An arginine stands at the edge of a largely hydrophobic patch on the target, a PRD domain-containing protein from Lactobacillaceae. A helical minibinder of 63 residues is modelled against this surface. Every structure and binding outcome described here is a computational prediction rather than a measurement.

Target: MRAVKKINNNVAVCLDANGNELVAFGKGVGFPKMPYEITDLSKIAMTFYRVDAQTYQMLSEIPEEVLEVSAQAVLEAQRRLQGNLSPNIVFSLADHINFALERQKHYKDMKLPLDYDVK

Starting binder: MSEAERDRMLKRRAKRAVRRFLRGEIDEDEFTRRMKRPFHRASPGTQLTLALDFILARMEANQ

Predicted starting complex, target first:
């Protein structure tokens, strides 16, 4: 797996062995200078194929912390439900959290999504 | 029964499980068990809705 474009420190555009483009989530996967070979695949938490241009733009605009929290929540849900979730769930969850944060900016000091008390 | 009707039924079943879980009537393991079947039987679009409901309910209960 070869990382070819940085989205943020933990998200990179990669090419698999067949030359197929994918987005990889993993701590520090976007940190090294691009391009580089990812030799330790255990660092890769998630991979997403067939990501369209609108989704790439959204990924660049969502705060890194929101995207990381969303990816971790989806990984836990996959384990619990014993199923594969499409990339759209990560993006939908991140969008939901980001929208909730926008509401909190107007009403100040509401809890963050993982510590969030939704009434 | 159509796919849309089945998905609507599965969504209602999942919402009941969410409600019971948030009320403390069932624990996390039972909640997971009740969410598995609707999730696996649903169409792809409904799977996203059910997975989101599952994640958000667990985040709320973890407060």
């Amino acid at each position: 797996m070869r990382a070819v474009k940085k989205i943020n420190n933990n998200v990179a555009v990669c090419l698999d062995a067949n030359g197929n483009e994918l987005v990889a989530f993993g701590k520090g996967v976007g940190f090294p200078k691009m391009p580089y070979e990812i030799t330790d695949l255990s660092k890769i938490a998630m991979t997403f194929y067939r990501v369209d241009a609108q989704t790439y733009q959204m990924l660049s605009e969502i705060p890194e912390e929101v995207l990381e929290v969303s990816a971790q929540a989806v990984l836990e849900a996959q384990r619990r439900l014993q199923g594969n979730l499409s990339p759209n769930i990560v993006f939908s969850l991140a969008d939901h959290i980001n929208f909730a944060l926008e509401r909190q900016k107007h009403y100040k000091d509401m809890k963050l999504p993982l510590d969030y008390d939704v009434k | 029964m159509s796919e849309a009707e089945r998905d609507r039924m599965l969504k209602r079943r999942a919402k009941r499980a969410v409600r019971r879980f948030l009320r403390g009537e069932i624990d996390e393991d039972e909640f997971t068990r009740r969410m598995k079947r609707p999730f696996h039987r649903a169409s792809p679009g409904t799977q996203l809705t059910l997975a989101l409901d599952f994640i958000l309910a667990r985040m709320e209960a973890n407060q």

The arginine is R80. Every residue below numbered 63 or lower belongs to the binder, and every higher one to the target. Binder helix 3 lies along the patch, with helix 2 beside target R80, L81 and Q82. Each mutant is compared with the current lead, initially the starting binder.

## A51G + L56F + Q63R

In helix 3, A51 rests on target L85 and L56 on H96, while the terminal Q63 has no steady partner. With A51→G + L56→F + Q63→R, predicted affinity is lower. The pose shifts: F56 meets L93 and H96, but G51 only grazes L85 and I89, and R63 brushes M110. Glycine removes packing and may loosen the helix, though its effect cannot be separated from the others.

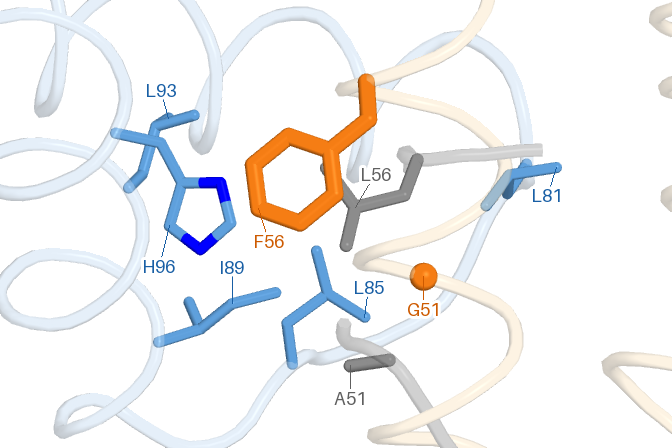
L56→F and A51→G near target L85, I89, L93 and H96, with old side chains gray, new ones orange and target residues blue. Throughout, dashed lines are the polar contacts of just the one model drawn; the text counts only contacts that most of the models share.

## L48N

L48→N replaces a helix 3 leucine that lies against target I89. This mutation is predicted to improve binding, and the mutant becomes the current lead. Asparagine still contacts I89, so the contacts alone do not explain the gain. A polar group may be more comfortable beside the target's S86.

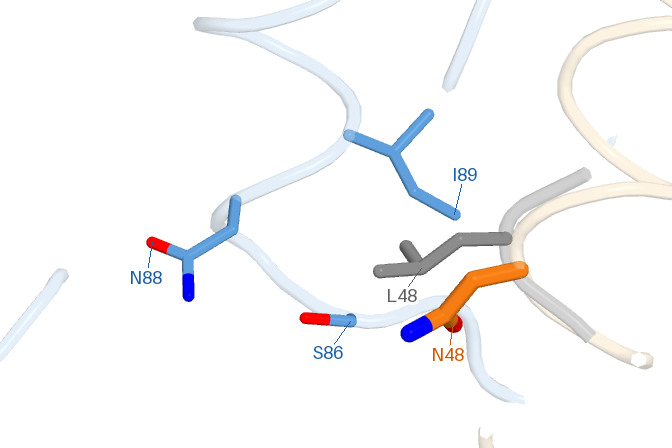
L48→N beside target S86, N88 and I89.

## D29Q + F54V

D29→Q + F54→V changes a helix 2 aspartate that skims target R80 and a helix 3 ring covering A77, R80 and L81. The mutant is predicted to bind worse. Q29 has no steady partner, and V54 keeps only L81. Valine is probably too short to cover this surface, although losing a negative charge near R80 may also matter.

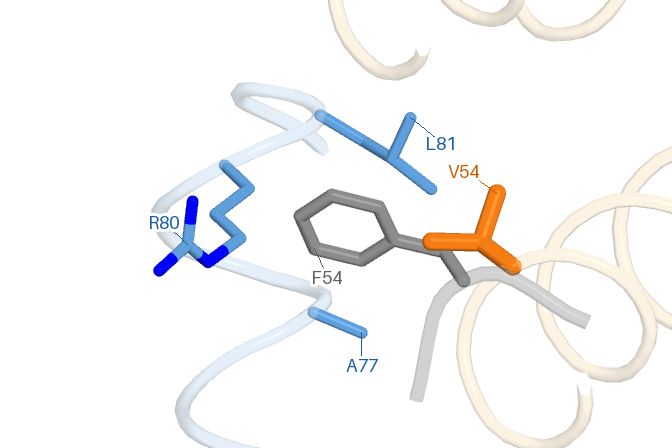
F54→V with target A77, R80 and L81.

## R19M + M59V + E60D

R19 in helix 1 grazes target V118, M59 sits against L93 and I97, and E60 has no steady contact. R19→M + M59→V + E60→D is disfavored by the calculation. None of the new residues holds a contact. Losing methionine's reach into the hydrophobic patch is a plausible cause.

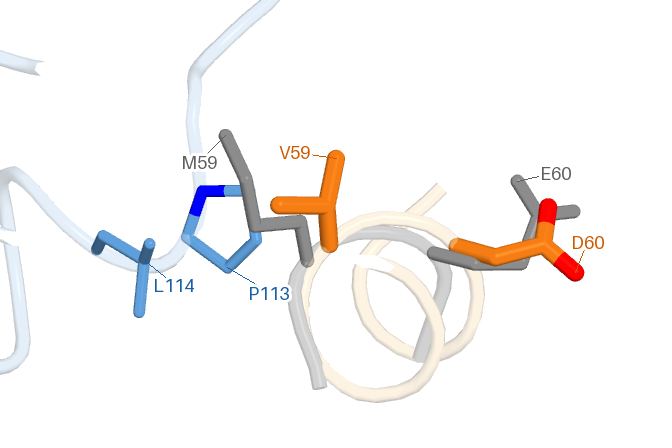
M59→V and E60→D near target P113 and L114, with the old binder laid onto the new pose.

## N48D + R58N

N48 touches target I89, and R58 in helix 3 leans on R80 despite their like charges. N48→D + R58→N is predicted to be neutral, so the current lead stays. D48 keeps I89 and hydrogen-bonds to S86, while N58 hardly reaches R80. Relief from repulsion may offset the lost packing.

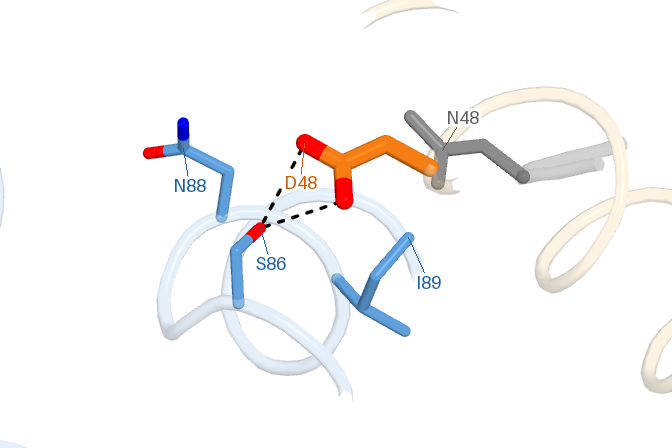
N48→D beside target S86, N88 and I89.

## L56K + M59R

L56→K + M59→R puts charges where L56 contacts target L93 and H96, and M59 contacts L93 and I97. Predicted affinity is about the same, and the pair is not kept. Both lose L93, but K56 retains H96, R59 retains I97, and binder H40 gains a hydrogen bond to the Q82 backbone. The long carbon stems of lysine and arginine may partly substitute for hydrophobic side chains.

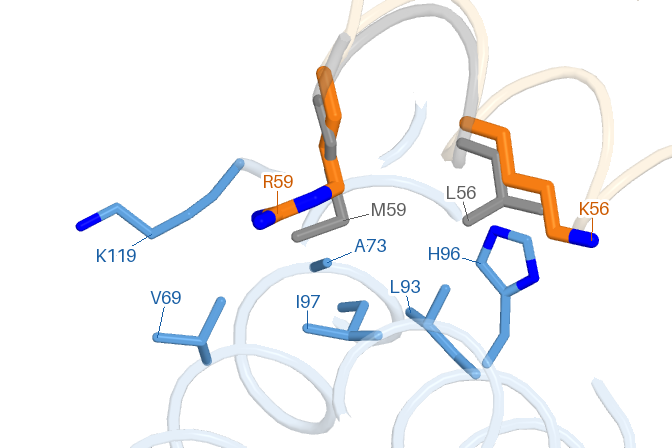
L56→K and M59→R near target L93, H96 and I97.

## K15Q + E28I

K15 in helix 1 has no steady partner, whereas E28 in helix 2 forms a salt bridge with target R80. K15→Q + E28→I leaves predicted binding essentially unchanged and is not adopted. Q15 remains free and I28 merely brushes R80. The bridge apparently contributes little, as is common for charge pairs exposed to water.

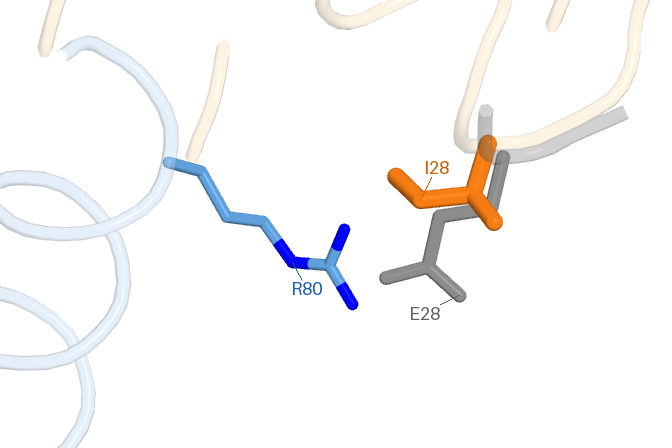
E28→I beside target R80.

## F54W + E60I

F54→W + E60→I alters the ring over target A77, R80 and L81, along with a glutamate lacking steady contacts. Predicted affinity is higher, making this the current lead. W54 extends the ring's coverage to E76, and I60 meets L112. Binder N48 gains a hydrogen bond to the S86 backbone, and helix 2 adjusts around Q82 and G83. Both mutations plausibly bury more surface, but neither is tested alone.

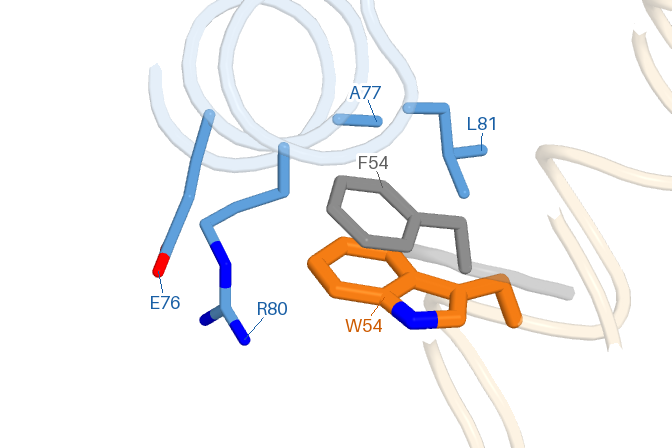
F54→W with target E76, A77, R80 and L81.

## T49I

T49→I changes a helix 3 threonine with no steady target contact. The calculation shows no clear preference, and T49 stays. Isoleucine finds no partner either, although binder L56 now reaches P113. Hydrophobicity presumably offers little without a surface to cover.

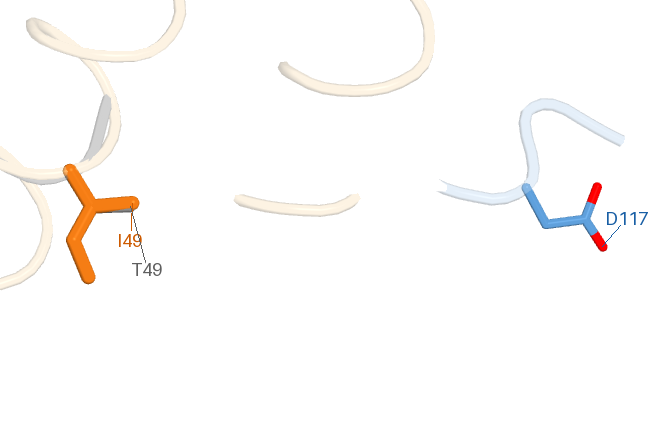
T49→I near target D117.

## L50F

L50, also in helix 3, makes no steady contact. L50→F is predicted to be neutral and is set aside. F50 reaches target L114, and binder K11 engages L114 and forms a salt bridge with D117. However, N48 loses its bond to the S86 backbone, so gains and losses may cancel.

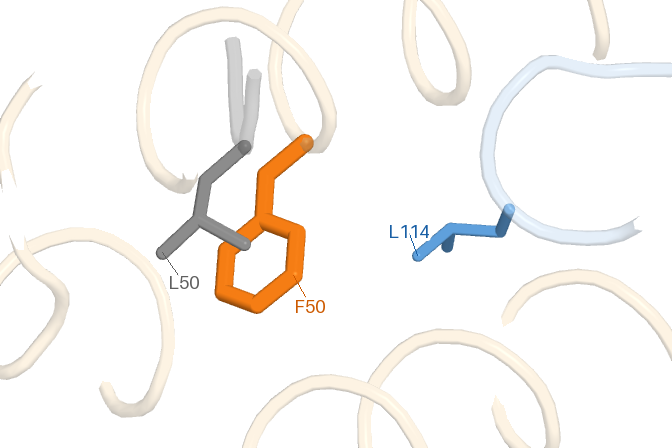
L50→F beside target L114.

## R37A

R37→A trims a helix 2 arginine that has no steady partner. The mutant is predicted to bind about equally well and is not retained. Alanine is likewise out of contact, consistent with a position outside the interface.

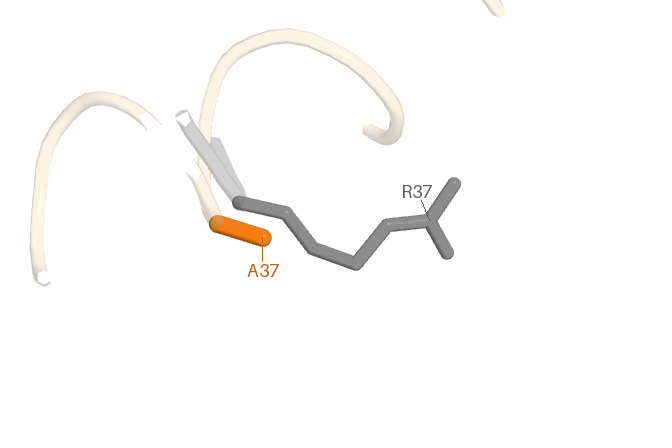
R37→A, with no target residue close enough to be drawn.

## N48V + I60A

N48 hydrogen-bonds to the target's S86 backbone, and I60 rests on L112. N48→V + I60→A is predicted to impair binding. V48 lies against I89 but has no side-chain group for hydrogen bonding, while A60 only skims L114. Either loss could matter, and the result fits the earlier preference for asparagine over leucine at 48.

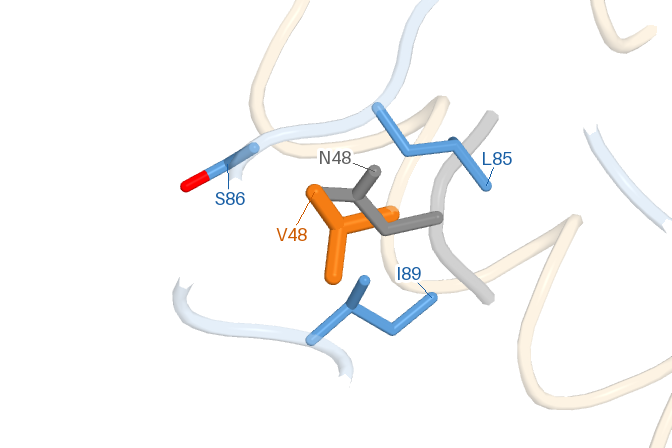
N48→V with target L85, S86 and I89.

## Q47L

Q47→L replaces a helix 3 glutamine in light contact with target L85. This mutation is predicted to be deleterious. Leucine only grazes N84 and L85, so the contacts offer little explanation. The loop's polar groups may suit an amide better than a hydrocarbon.

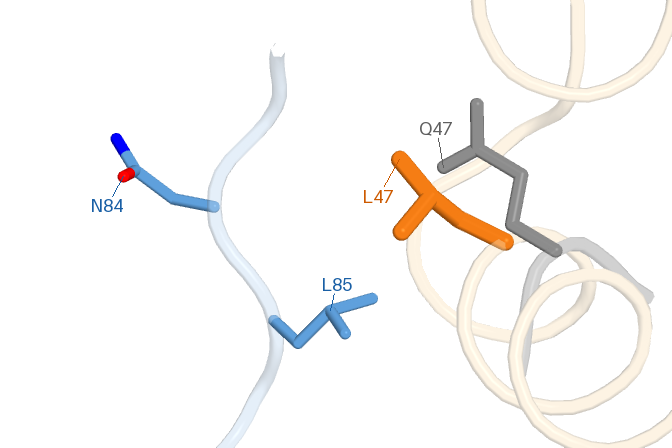
Q47→L beside target N84 and L85.

## P38A + F39V + L50F

P38 in helix 2 and L50 have no steady partners, while F39 lies against target L81, G83 and L85. P38→A + F39→V + L50→F is favored by the calculation and becomes the current lead. A38 stays out of contact, V39 keeps only L81, and F50 meets L114. In binder helix 1, K11 reaches L114 and K15 engages D115 and V118, while D29 in helix 2 loses a salt bridge with R80.

Since L50→F alone was predicted to be neutral, the helix 2 mutations probably contribute. Alanine may steady the helix, and valine may let it settle against the target's loop.

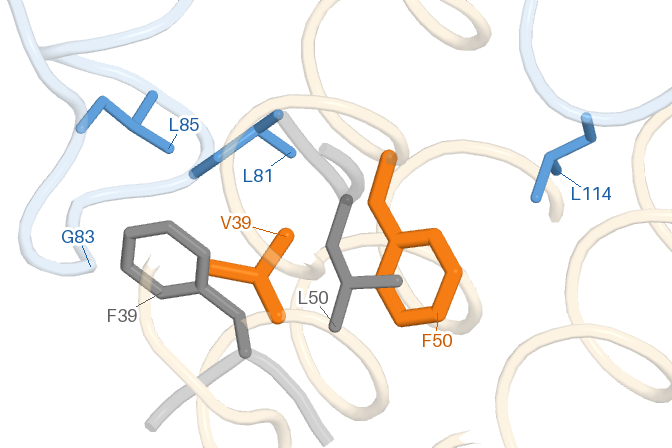
F39→V and L50→F with target L81, G83, L85 and L114.

## V39F + N48D + D53E

V39 touches target L81, and N48 contacts I89 and bonds to the S86 backbone. D53 in helix 3 lies against L112 and L114, bonding to the latter's backbone. For V39→F + N48→D + D53→E, predicted affinity is lower. F39 regains G83 and L85, D48 keeps its bond but leaves I89, and E53 preserves the aspartate's contacts. Binder Q47 loses a hydrogen bond to the N84 backbone, and T49 leaves P113. The ring may disturb the fit at the loop, but this mutant cannot isolate the cause.

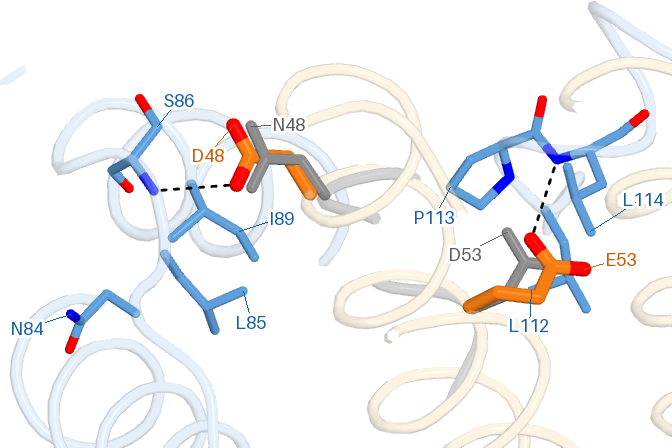
D53→E and N48→D with target S86, I89, L112 and L114.

## T49I in a new setting

In the current lead, T49 contacts target P113 and L114. Here T49→I is predicted to be neutral, and threonine remains. Isoleucine holds neither contact, suggesting that they contribute little.

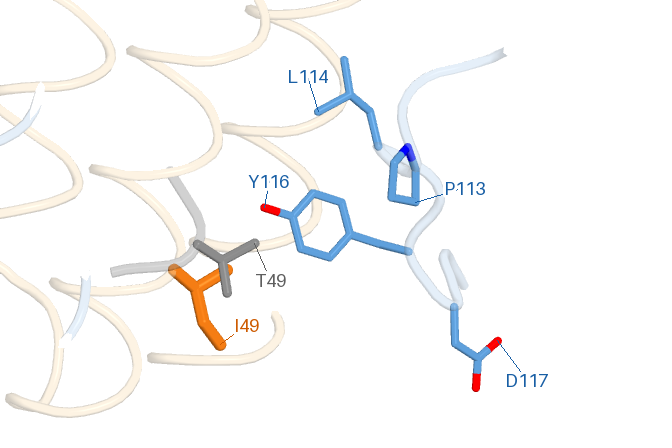
T49→I near target P113, L114, Y116 and D117.

## R37A in a new setting

R37→A is now applied next to A38 and V39, where the arginine still has no steady partner. Predicted binding hardly changes, and R37 stays. A37 also makes no contact, so this position again appears unimportant to the interface.

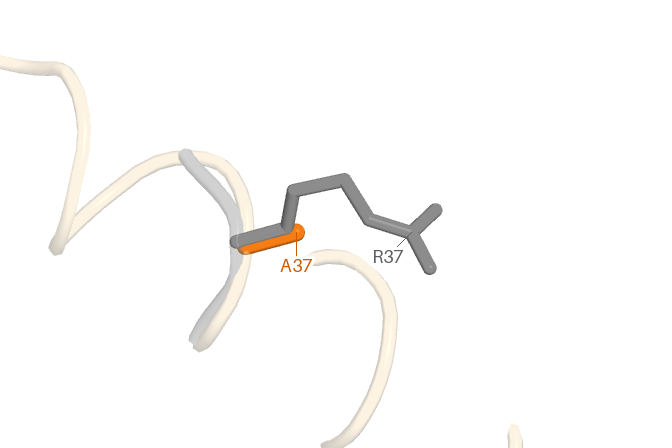
R37→A, with no target residue near enough to show.

## V39F

V39→F by itself replaces the valine resting on target L81. The mutant is predicted to bind worse, so V39 is kept. Phenylalanine adds G83 and L85, and binder L52 and D53 gain contacts. Yet Q47 again loses its bond to N84, N48 leaves I89, and I60 leaves M110. This isolates a preference for valine, perhaps because the ring props the binder away from a better overall fit.

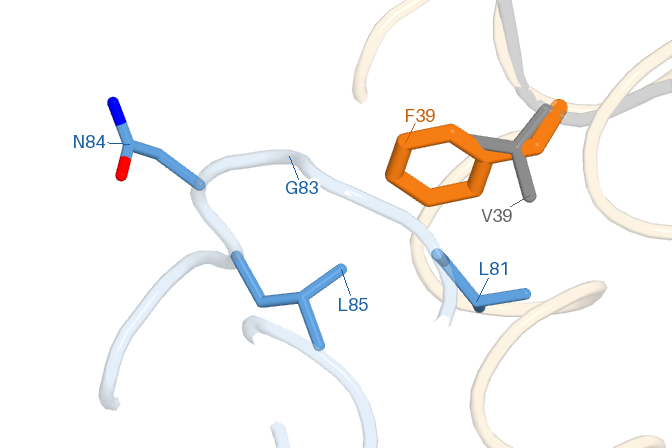
V39→F with target L81, G83, N84 and L85.

## What the target asks of a binder

The best design carries P38→A + F39→V + L48→N + L50→F + F54→W + E60→I. It is predicted to bind far better than the starting binder, with a confidently modelled interface.

Final binder: MSEAERDRMLKRRAKRAVRRFLRGEIDEDEFTRRMKRAVHRASPGTQNTFALDWILARMIANQ

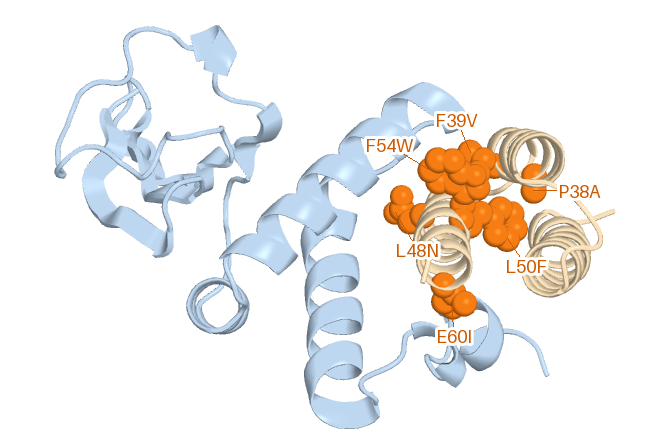
The final complex, with the target pale blue, the binder pale orange and side chains that differ from the start as orange spheres.

The predictions favor a hydrophobic face on helix 3, with a large aromatic at 54 covering target E76, A77, R80 and L81. Binder A51, L52, I55 and L56 fill the adjoining patch, although 52 and 55 are never varied. Substantial side chains at 59 and 60 reach toward target I97, Y107 and M110, while F50, D53 and the helix 1 lysines K11 and K15 engage the stretch from L112 to V118.

Along the target's loop from Q82 to S86, the calculations favor polar residues at 47 and 48, which bond to its backbone, and a compact valine at 39. They disfavor leucine at 47 or 48 and phenylalanine at 39. Mutants that shrink 51, 54, 59 or 60 also fare worse in the predictions, though always alongside other mutations. The substitutions tried at 37 and 49 make little predicted difference.